# Nanobody design against a prolyl-tRNA synthetase associated domain

The target is a prolyl-tRNA synthetase associated domain-containing protein from unclassified Alphaproteobacteria.

Target sequence: MSNGIKYDEKDLFRRLEELSIEFKTLTHRPLRTVAESKTLLAQLPGSHIKNLFLRDKKRTYFLLTAAQNRNIDLKKFRSAIGAKGTLSFGSRDSLMKLLGVEPGAVTPFGVMNDQDKNVTAFLDKSLIETPTINAHPLRNDMTTTLNINDLLKFMNAENHCPVLIDFDEISGLP

Starting nanobody, numbered sequentially along the chain: DVQLVESGGGLVQPGGSLRLSCAASESIDYIYIRAWYRQGPGEQRELVAVIVTETHINYADSVKGRFTISRDNAKNMVYLLMSNLRPEDTAVYYCNRGFRGPWGQGTQVTVSS

The predicted pose of the binder on its target:
């Protein structure tokens, strides 16, 4: 047991190297909003994402990784996944405890910190249709670019096989 | 496009058991939500069970404690183990990834003495 010590970006890079995953990382100023990220997006190829750390009434936790421009209706998402009651954002404390990141650095890489598998990871299906993806490596002043299949490889190696969500399919839900 | 094939239905006496199977032809690098639905004669299709992950499963109240949904990712199979079957469980059972089609042919379960 790690006694509350969480993996950082150096641990992530080491793990990616252990898995033979190629990646490139850009260091930049901390990005706290989508608007701030747009200048960086002009420089990087591949998909840009946003991440929602969510919980339901029973305090089951979810991480939804979606295309940055995706319109997410949380009521329809709740219905699609059968969550208990209304979905709400997880607290800053729960985010740090489970995924080891601050709110501005939420990322699918954070699942490496969820060793007890308390968080179910979801991935926007549209993201697997583009070969390259950009995600924060556990801190919001860096952005790591890698192949989408390698992100899937990483998430599976961390026992968080992602659940795909087809937002076009669920858009018809009440 | 994913092909979902339901099987395992049949005629069974009250109190009996059946295991339904749902085969898919998808990669194992990711998973989809899987659900079992059923539609009785003259009724609307209703949700029976949902599996998101092995630790995130939901059941309709009418089947809770009697039915078990499970997944075998290595075989791309989803199962519905139905125990202590009752006449009101008689229906065509469908496996689906979403809440709207496409629907397969389904598999008929008939519970009758």
């Amino acid at each position: 047991m790690s006694n509350g010590i969480k993996y950082d970006e150096k641990d992530l890079f080491r793990r990616l190297e252990e898995l033979s995953i190629e990646f490139k990382t850009l260091t930049h100023r901390p990005l706290r909003t989508v608007a701030e990220s747009k200048t960086l997006l002009a420089q990087l190829p591949g998909s840009h994402i946003k991440n929602l750390f969510l919980r339901d009434k029973k305090r089951t936790y979810f991480l939804l990784t979606a295309a940055q421009n995706r319109n997410i209706d949380l009521k329809k998402f709740r219905s699609a996944i059968g969550a208990k009651g209304t979905l709400s954002f997880g607290s800053r404390d729960s985010l740090m405890k489970l995924l080891g990141v601050e709110p501005g650095a939420v990322t699918p890489f954070g699942v490496m910190n969820d060793q007890d598998k308390n968080v179910t990871a979801f991935l926007d299906k549209s993201l697997i249709e583009t070969p390259t993806i950009n995600a924060h490596p556990l801190r919001n002043d860096m952005t790591t670019t890698l192949n989408i299949n390698d992100l899937l490889k990483f998430m599976n190696a961390e026992n968080h096989c992602p659940v795909l969500i087809d937002f076009d399919e669920i858009s018809g839900l009440p | 496009d994913v092909q979902l094939v339901e099987s395992g239905g049949g005629l069974v006496q009250p109190g009996g058991s059946l295991r339904l199977s749902c085969a898919a032809s998808e990669s194992i690098d990711y998973i989809y939500i899987r659900a079992w639905y059923r539609q009785g004669p003259g009724e609307q299709r209703e949700l029976v069970a949902v599996i998101v992950t092995e630790t995130h499963i939901n059941y309709a109240d009418s089947v809770k404690g009697r039915f078990t949904i499970s997944r075998d990712n290595a075989k791309n199979m989803v199962y519905l183990l139905m125990s202590n079957l009752r006449p009101e469980d008689t229906a065509v059972y469908y496996c689906n990834r979403g809440f709207r089609g496409p629907w397969g042919q389904g598999t008929q379960v008939t519970v009758s003495s």

All structures and binding outcomes here are computed predictions, not measurements.

## I33V + R100S

The binder's Ile33 (CDR1) rests against target Ile81 and Val163, while Arg100 (CDR3) grazes target Glu169 and Gly172. Predicted affinity after I33V + R100S falls far below that of the starting design, the initial running best. The variant cannot be placed reliably on the target, leaving the cause unclear.

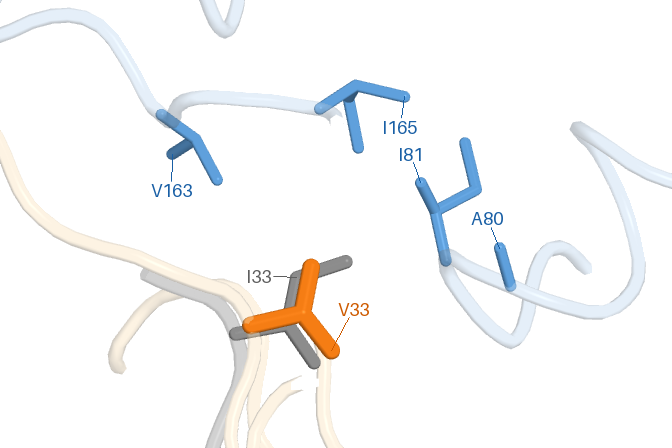
I33V beside target Ile81 and Val163, with the old side chain gray, the new one orange and target residues blue. Each close-up shows one of several predicted models, with close polar atoms joined by dashes; the discussion ignores those that don't recur across predictions.

## V52S + R100H

Val52 (CDR2) sits against target Ile81, Phe122 and Val163, and Arg100 is again replaced. Relative to the running best, V52S + R100H greatly weakens the predicted association. No dependable binding mode emerges. Serine may suit this hydrophobic patch poorly, though losing the arginine could also matter.

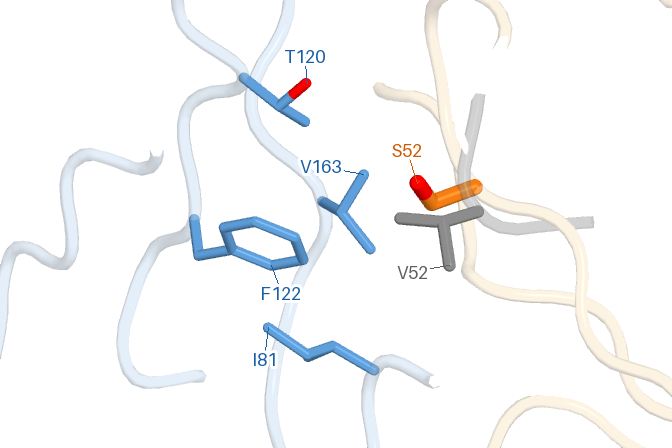
V52S near target Ile81, Phe122 and Val163.

## Y30I + I33L

In CDR1, Tyr30 lies against target Ile128 and Leu164, and Ile33 against target Ile81 and Val163. Carrying Y30I + I33L, the binder forms a far weaker predicted interaction than the running best. Its placement is uncertain. Both new residues are hydrophobic, so shape may matter here as well.

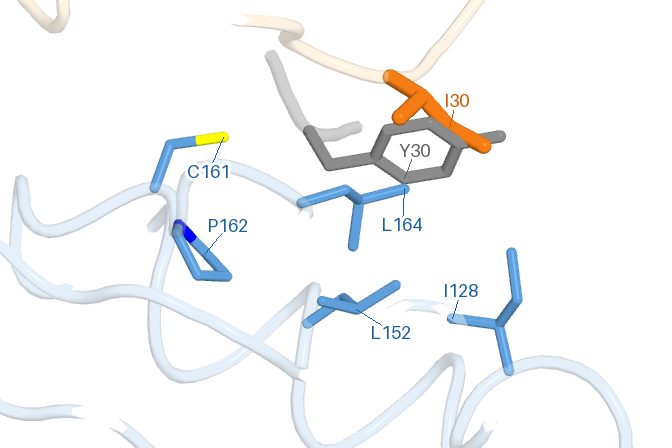
Y30I near target Ile128 and Leu164.

## N58R + R97F

Asn58 (CDR2) hydrogen-bonds to the backbone of target Gly82, and Arg97 (CDR3) forms a salt bridge with target Glu169. Predicted affinity after N58R + R97F drops sharply, and the modelled complex is unreliable. Phenylalanine cannot form the salt bridge, a plausible cost that is not separable from N58R.

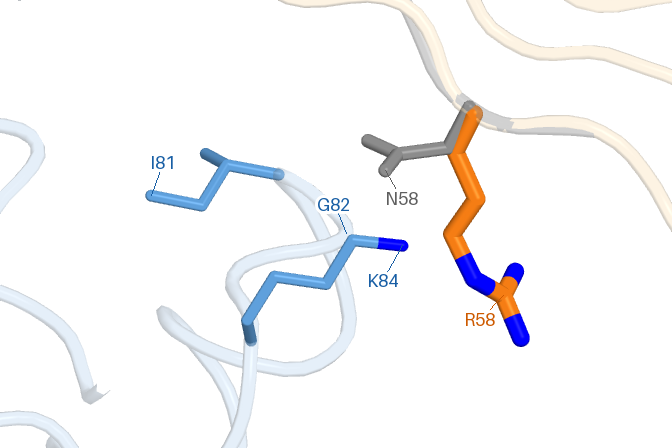
N58R, overlaid on the earlier pose, near target Ile81, Gly82 and Lys84.

## V52P + H56Y

Both sites are in CDR2, where Val52 meets the target's hydrophobic patch and His56 leans on target Phe62. V52P + H56Y leaves the predicted association much weaker than the running best's. No convincing arrangement results. Proline removes a backbone NH and restricts conformation, so it may distort CDR2.

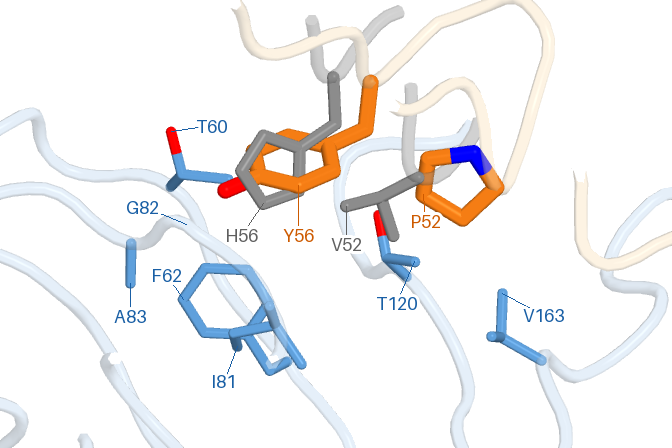
V52P + H56Y near target Phe62, Ile81 and Val163.

## Y32I + F99W

Tyr32 (CDR1) contacts Leu164 on a target strand, and Phe99 (CDR3) contacts Leu173 in a target loop. With Y32I + F99W, the modelled interaction is far weaker than the running best's, and the binder's position is unresolved. Losing the tyrosine ring or adding bulk at 99 could each contribute.

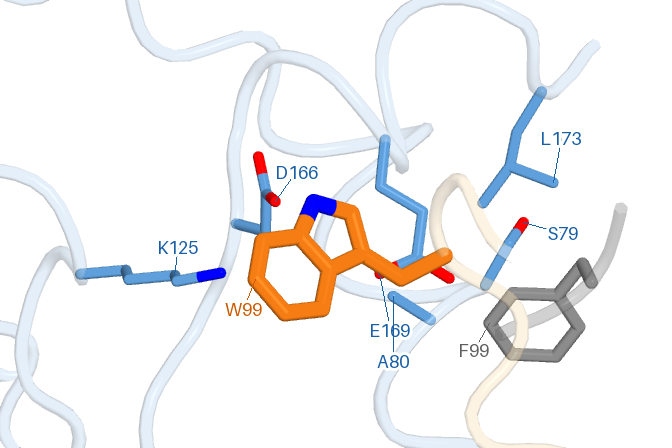
F99W, overlaid on the earlier pose, near target Ala80, Glu169 and Leu173.

## D29E + Y30D

The backbone of Asp29 (CDR1) hydrogen-bonds to target Asn156, and Tyr30 covers target Ile128 and Leu164. Expected affinity after D29E + Y30D is greatly reduced, with no trustworthy docking. Aspartate is probably a poor substitute for a ring against nonpolar side chains.

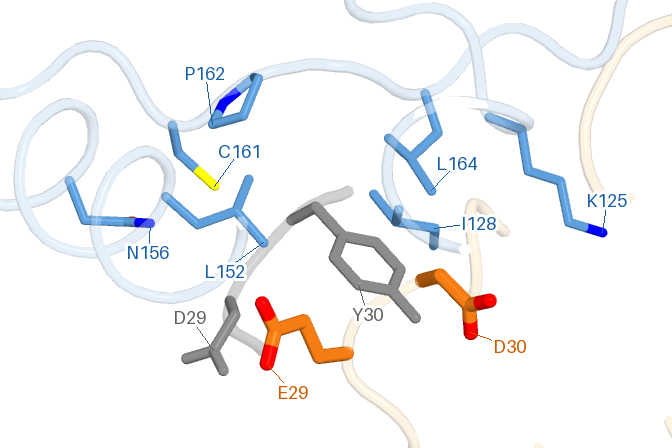
D29E + Y30D, overlaid on the earlier pose, near target Ile128, Asn156 and Leu164.

## T53Y + G98D

Thr53 (CDR2) brushes target Thr120 and Val163, and Gly98 (CDR3) brushes target Glu169. Against the running best, T53Y + G98D severely weakens the computed association. The model settles on no clear placement. Tyrosine may crowd the target's strands, or aspartate may repel Glu169.

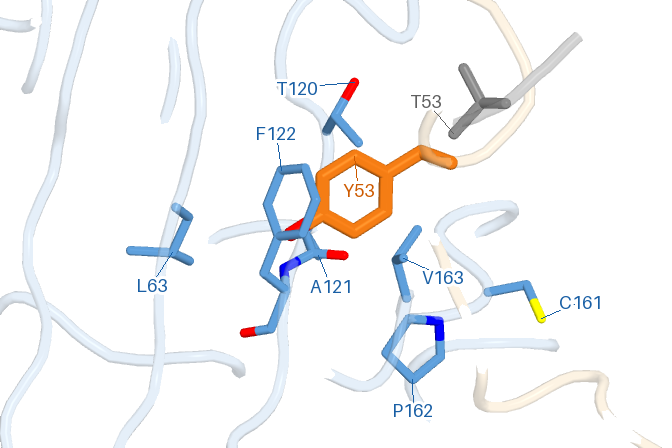
T53Y, overlaid on the earlier pose, near target Thr120, Phe122 and Val163.

## V52P + F99L

Val52 touches target Ile81, Phe122 and Val163, and Phe99 touches target Leu173. Carrying V52P + F99L, the binder is predicted to interact far more weakly than the running best. Its orientation is uncertain. A similar loss with a different partner mutation adds to the suspicion on proline.

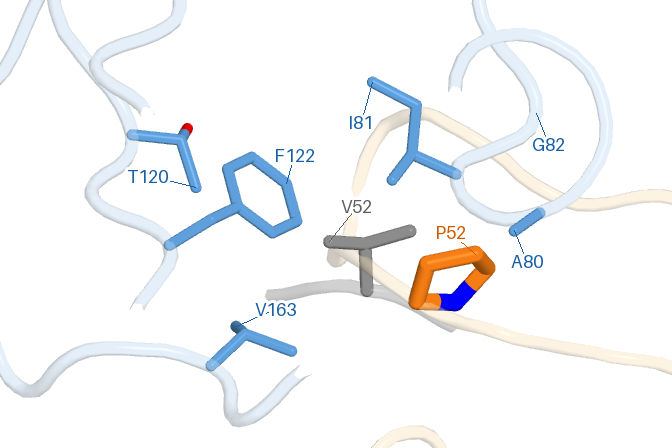
V52P near target Ile81, Phe122 and Val163.

## I33V + G98R

Ile33 lies against target Ile81 and Val163, while Gly98 only skims target Glu169. Predicted affinity after I33V + G98R improves, and this variant becomes the running best.

Val33 lightly touches target Ala80, Ile81, Val163 and Ile165. Arg98 reaches a target helix, hydrogen-bonding to the backbone of Ser79 and resting against Ala80. These contacts plausibly explain the gain, although neither mutation is tested alone. Valine is tolerated here, which casts suspicion on R100S in the first variant.

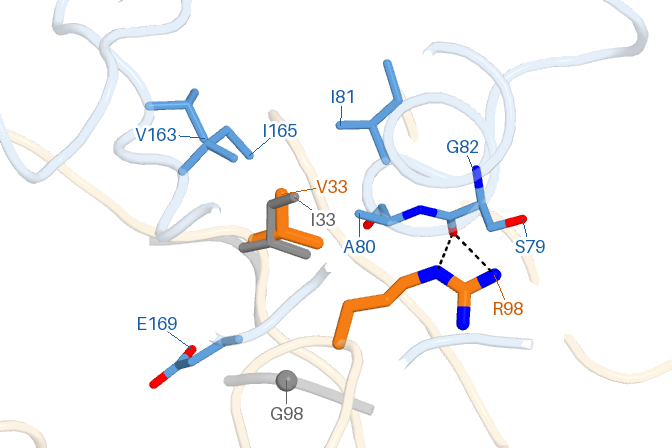
I33V + G98R near target Ser79, Ala80, Ile81 and Val163.

## V52Y + R100H

Val52 occupies the hydrophobic patch, and Arg100 now lies against target Glu169. Relative to the new running best, V52Y + R100H greatly weakens the predicted association. No reliable complex is modelled. Tyrosine may be too large for the patch, and histidine lacks arginine's reach and dependable charge.

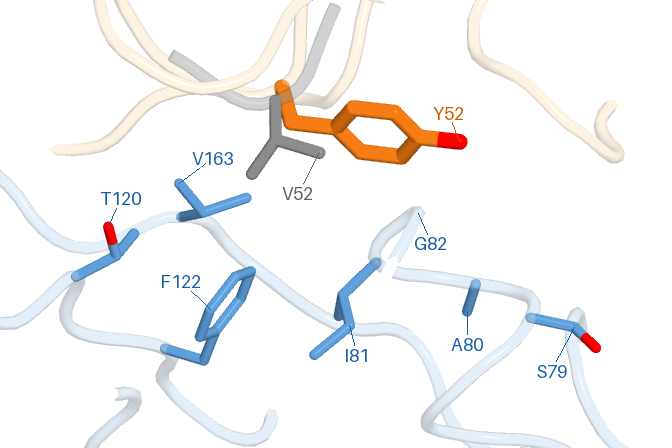
V52Y near target Ile81, Phe122 and Val163.

## Y30I + R98S

Tyr30 contacts target Ile128, Pro162 and Leu164, and Arg98 engages target Ser79 and Ala80. With Y30I + R98S, the predicted interaction is much weaker than the running best's, and the docking is doubtful. Serine is probably too short to replace arginine, and isoleucine lacks tyrosine's broad face.

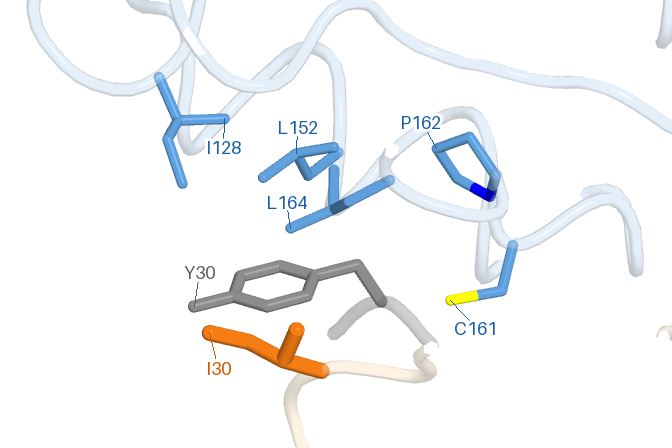
Y30I near target Ile128, Pro162 and Leu164.

## Y32Q + N58E

Tyr32 lies against target Lys125 and Leu164, while Asn58 hydrogen-bonds to target Lys84 and the Gly82 backbone. Computed affinity after Y32Q + N58E falls steeply. Neither new residue keeps a consistent target contact. Glutamine lacks the ring's packing surface, and glutamate cannot donate a hydrogen bond to a backbone carbonyl, so either may contribute.

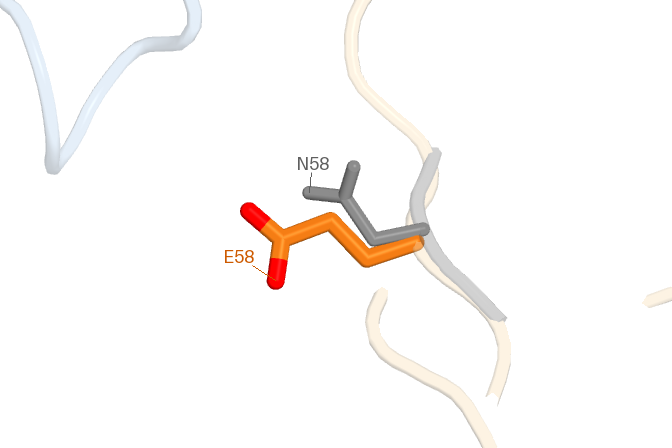
N58E, with the old binder overlaid on the new pose and no target residue close enough to draw.

## H56Y + I57T

His56 contacts target Phe62 and Ile81 and hydrogen-bonds to the backbone of target Ile81 and Gly82. Its CDR2 neighbor Ile57 has no lasting target contact. Relative to the running best, H56Y + I57T strengthens the predicted association, and both mutations are carried forward.

The binder's Tyr56 hydrogen-bonds to target Asp56 and lies against target Thr60, Phe62 and Ala83. Its longer reach apparently outweighs the loss of the histidine's hydrogen bonds and of Asn58's bond to target Lys84. Thr57 makes no lasting contact, though an indirect effect is possible. The earlier loss with V52P + H56Y now points further toward proline.

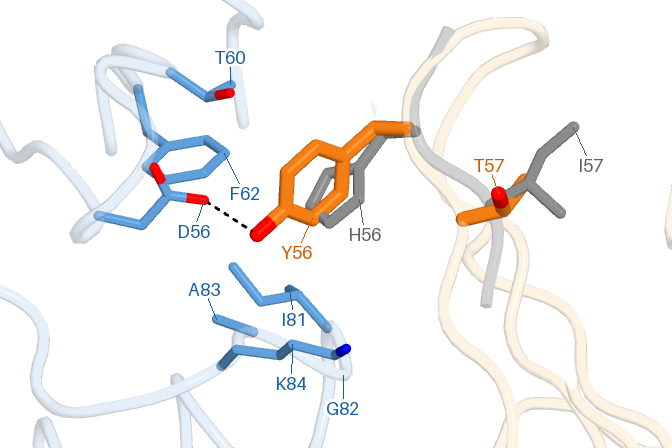
H56Y + I57T near target Asp56, Thr60, Phe62 and Ala83.

## D29F + F99G

Asp29 touches target Leu152 and hydrogen-bonds through its backbone to target Asn156. Phe99 now contacts target Ala80, Glu169, Ile170 and Leu173. Carrying D29F + F99G, the binder forms a stronger predicted interaction than the running best and replaces it.

Phe29 keeps both contacts and offers Leu152 a nonpolar partner. Gly99 only grazes target Glu169 and Leu173, but Arg98 gains a hydrogen bond to target Ser79 and contact with Leu173. Arg97 also no longer sits near the like charge of target Lys125. Glycine may let CDR3 settle better, though the two mutations' shares are unknown.

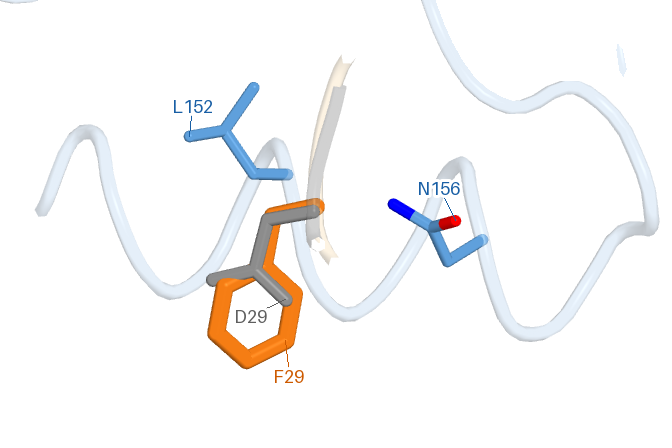
D29F beside target Leu152 and Asn156.

## F29W + Y32R

Phe29 engages target Leu152 and Asn156, and Tyr32 rests on target Lys125 and Leu164. Predicted affinity after F29W + Y32R is greatly reduced.

Trp29 has no persistent target contact. Arg32 keeps the tyrosine's neighbors and gains a salt bridge with target Glu169, but brings positive charge close to Lys125. Ile31 adds contact with target Cys161, and Arg98 a hydrogen bond to the target's Ala80 backbone. Repulsion and the lost contacts at 29 plausibly outweigh these additions.

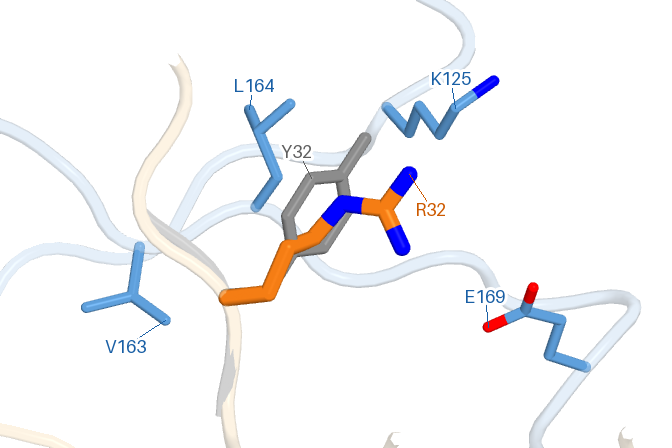
Y32R near target Lys125, Leu164 and Glu169.

## I28K + V50Y

Ile28 (CDR1) skims target Asn156, and Val50 (CDR2) sits against target Ile81. Compared with the running best, I28K + V50Y markedly weakens the modelled association. The binder finds no credible placement. Tyrosine may crowd the helix carrying Ile81, but the lysine's role is unknown.

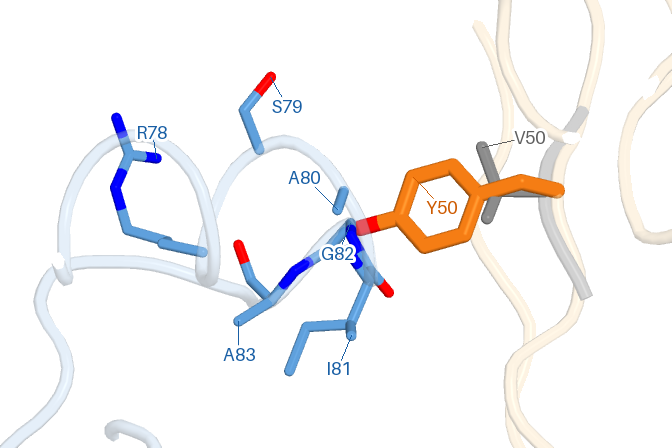
V50Y, overlaid on the earlier pose, near target Ala80, Ile81 and Gly82.

## I28E + T53Y

Ile28 lightly touches target Asn156, and Thr53 lightly touches target Thr120 and Val163. With I28E + T53Y, the predicted interaction is far weaker than the running best's, and the geometry is uncertain. The old contacts explain little, although crowding would fit both variants carrying T53Y.

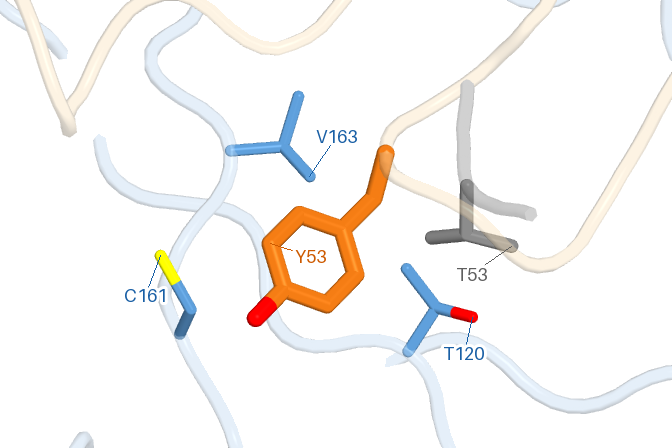
T53Y, overlaid on the earlier pose, near target Thr120, Cys161 and Val163.

## The final design

The overall best carries D29F + I33V + H56Y + I57T + G98R + F99G. It is predicted to bind far better than the starting design, with a confidently modelled interface.

Final sequence: DVQLVESGGGLVQPGGSLRLSCAASESIFYIYVRAWYRQGPGEQRELVAVIVTETYTNYADSVKGRFTISRDNAKNMVYLLMSNLRPEDTAVYYCNRRGRGPWGQGTQVTVSS

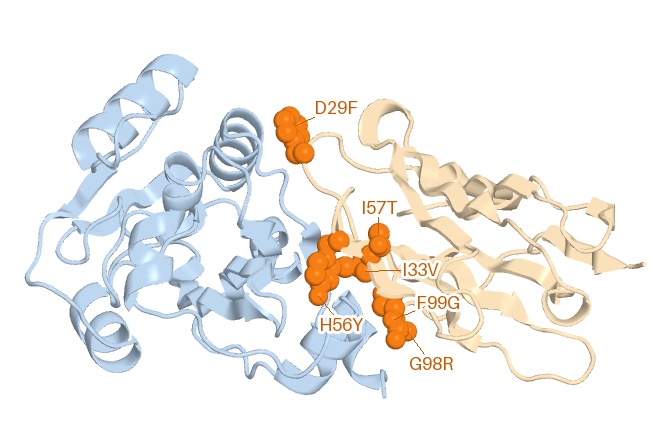
The final complex, with the target pale blue, the binder pale orange and side chains that differ from the start as orange spheres.

## What this target wants

The predictions favor a CDR1 that pairs backbone to backbone, through Ile31, with target Pro162 and Leu164. Aromatic residues flank it: Phe29 against target Leu152, Tyr30 against Ile128, Pro162 and Leu164, and Tyr32 against Lys125 and Leu164.

In CDR2, they favor compact hydrophobic residues, with Val50 on target Ile81 and Val52 on Ile81, Phe122 and Val163. Tyr56 supplies a ring for target Phe62 and a hydroxyl for target Asp56, while Asn58 hydrogen-bonds to the target's Gly82 backbone.

In CDR3, they favor arginines: Arg97 and Arg100 at target Glu169, and Arg98 at target Ser79, Ala80 and Leu173. Position 99 can be as small as glycine.

The models argue against replacing Tyr30, Tyr32, Val52, Asn58 or these arginines, and against tyrosine at 50 or 53, charge at 28, tryptophan at 29 and positive charge beside target Lys125. Because every variant pairs two mutations, each single-position preference remains an inference.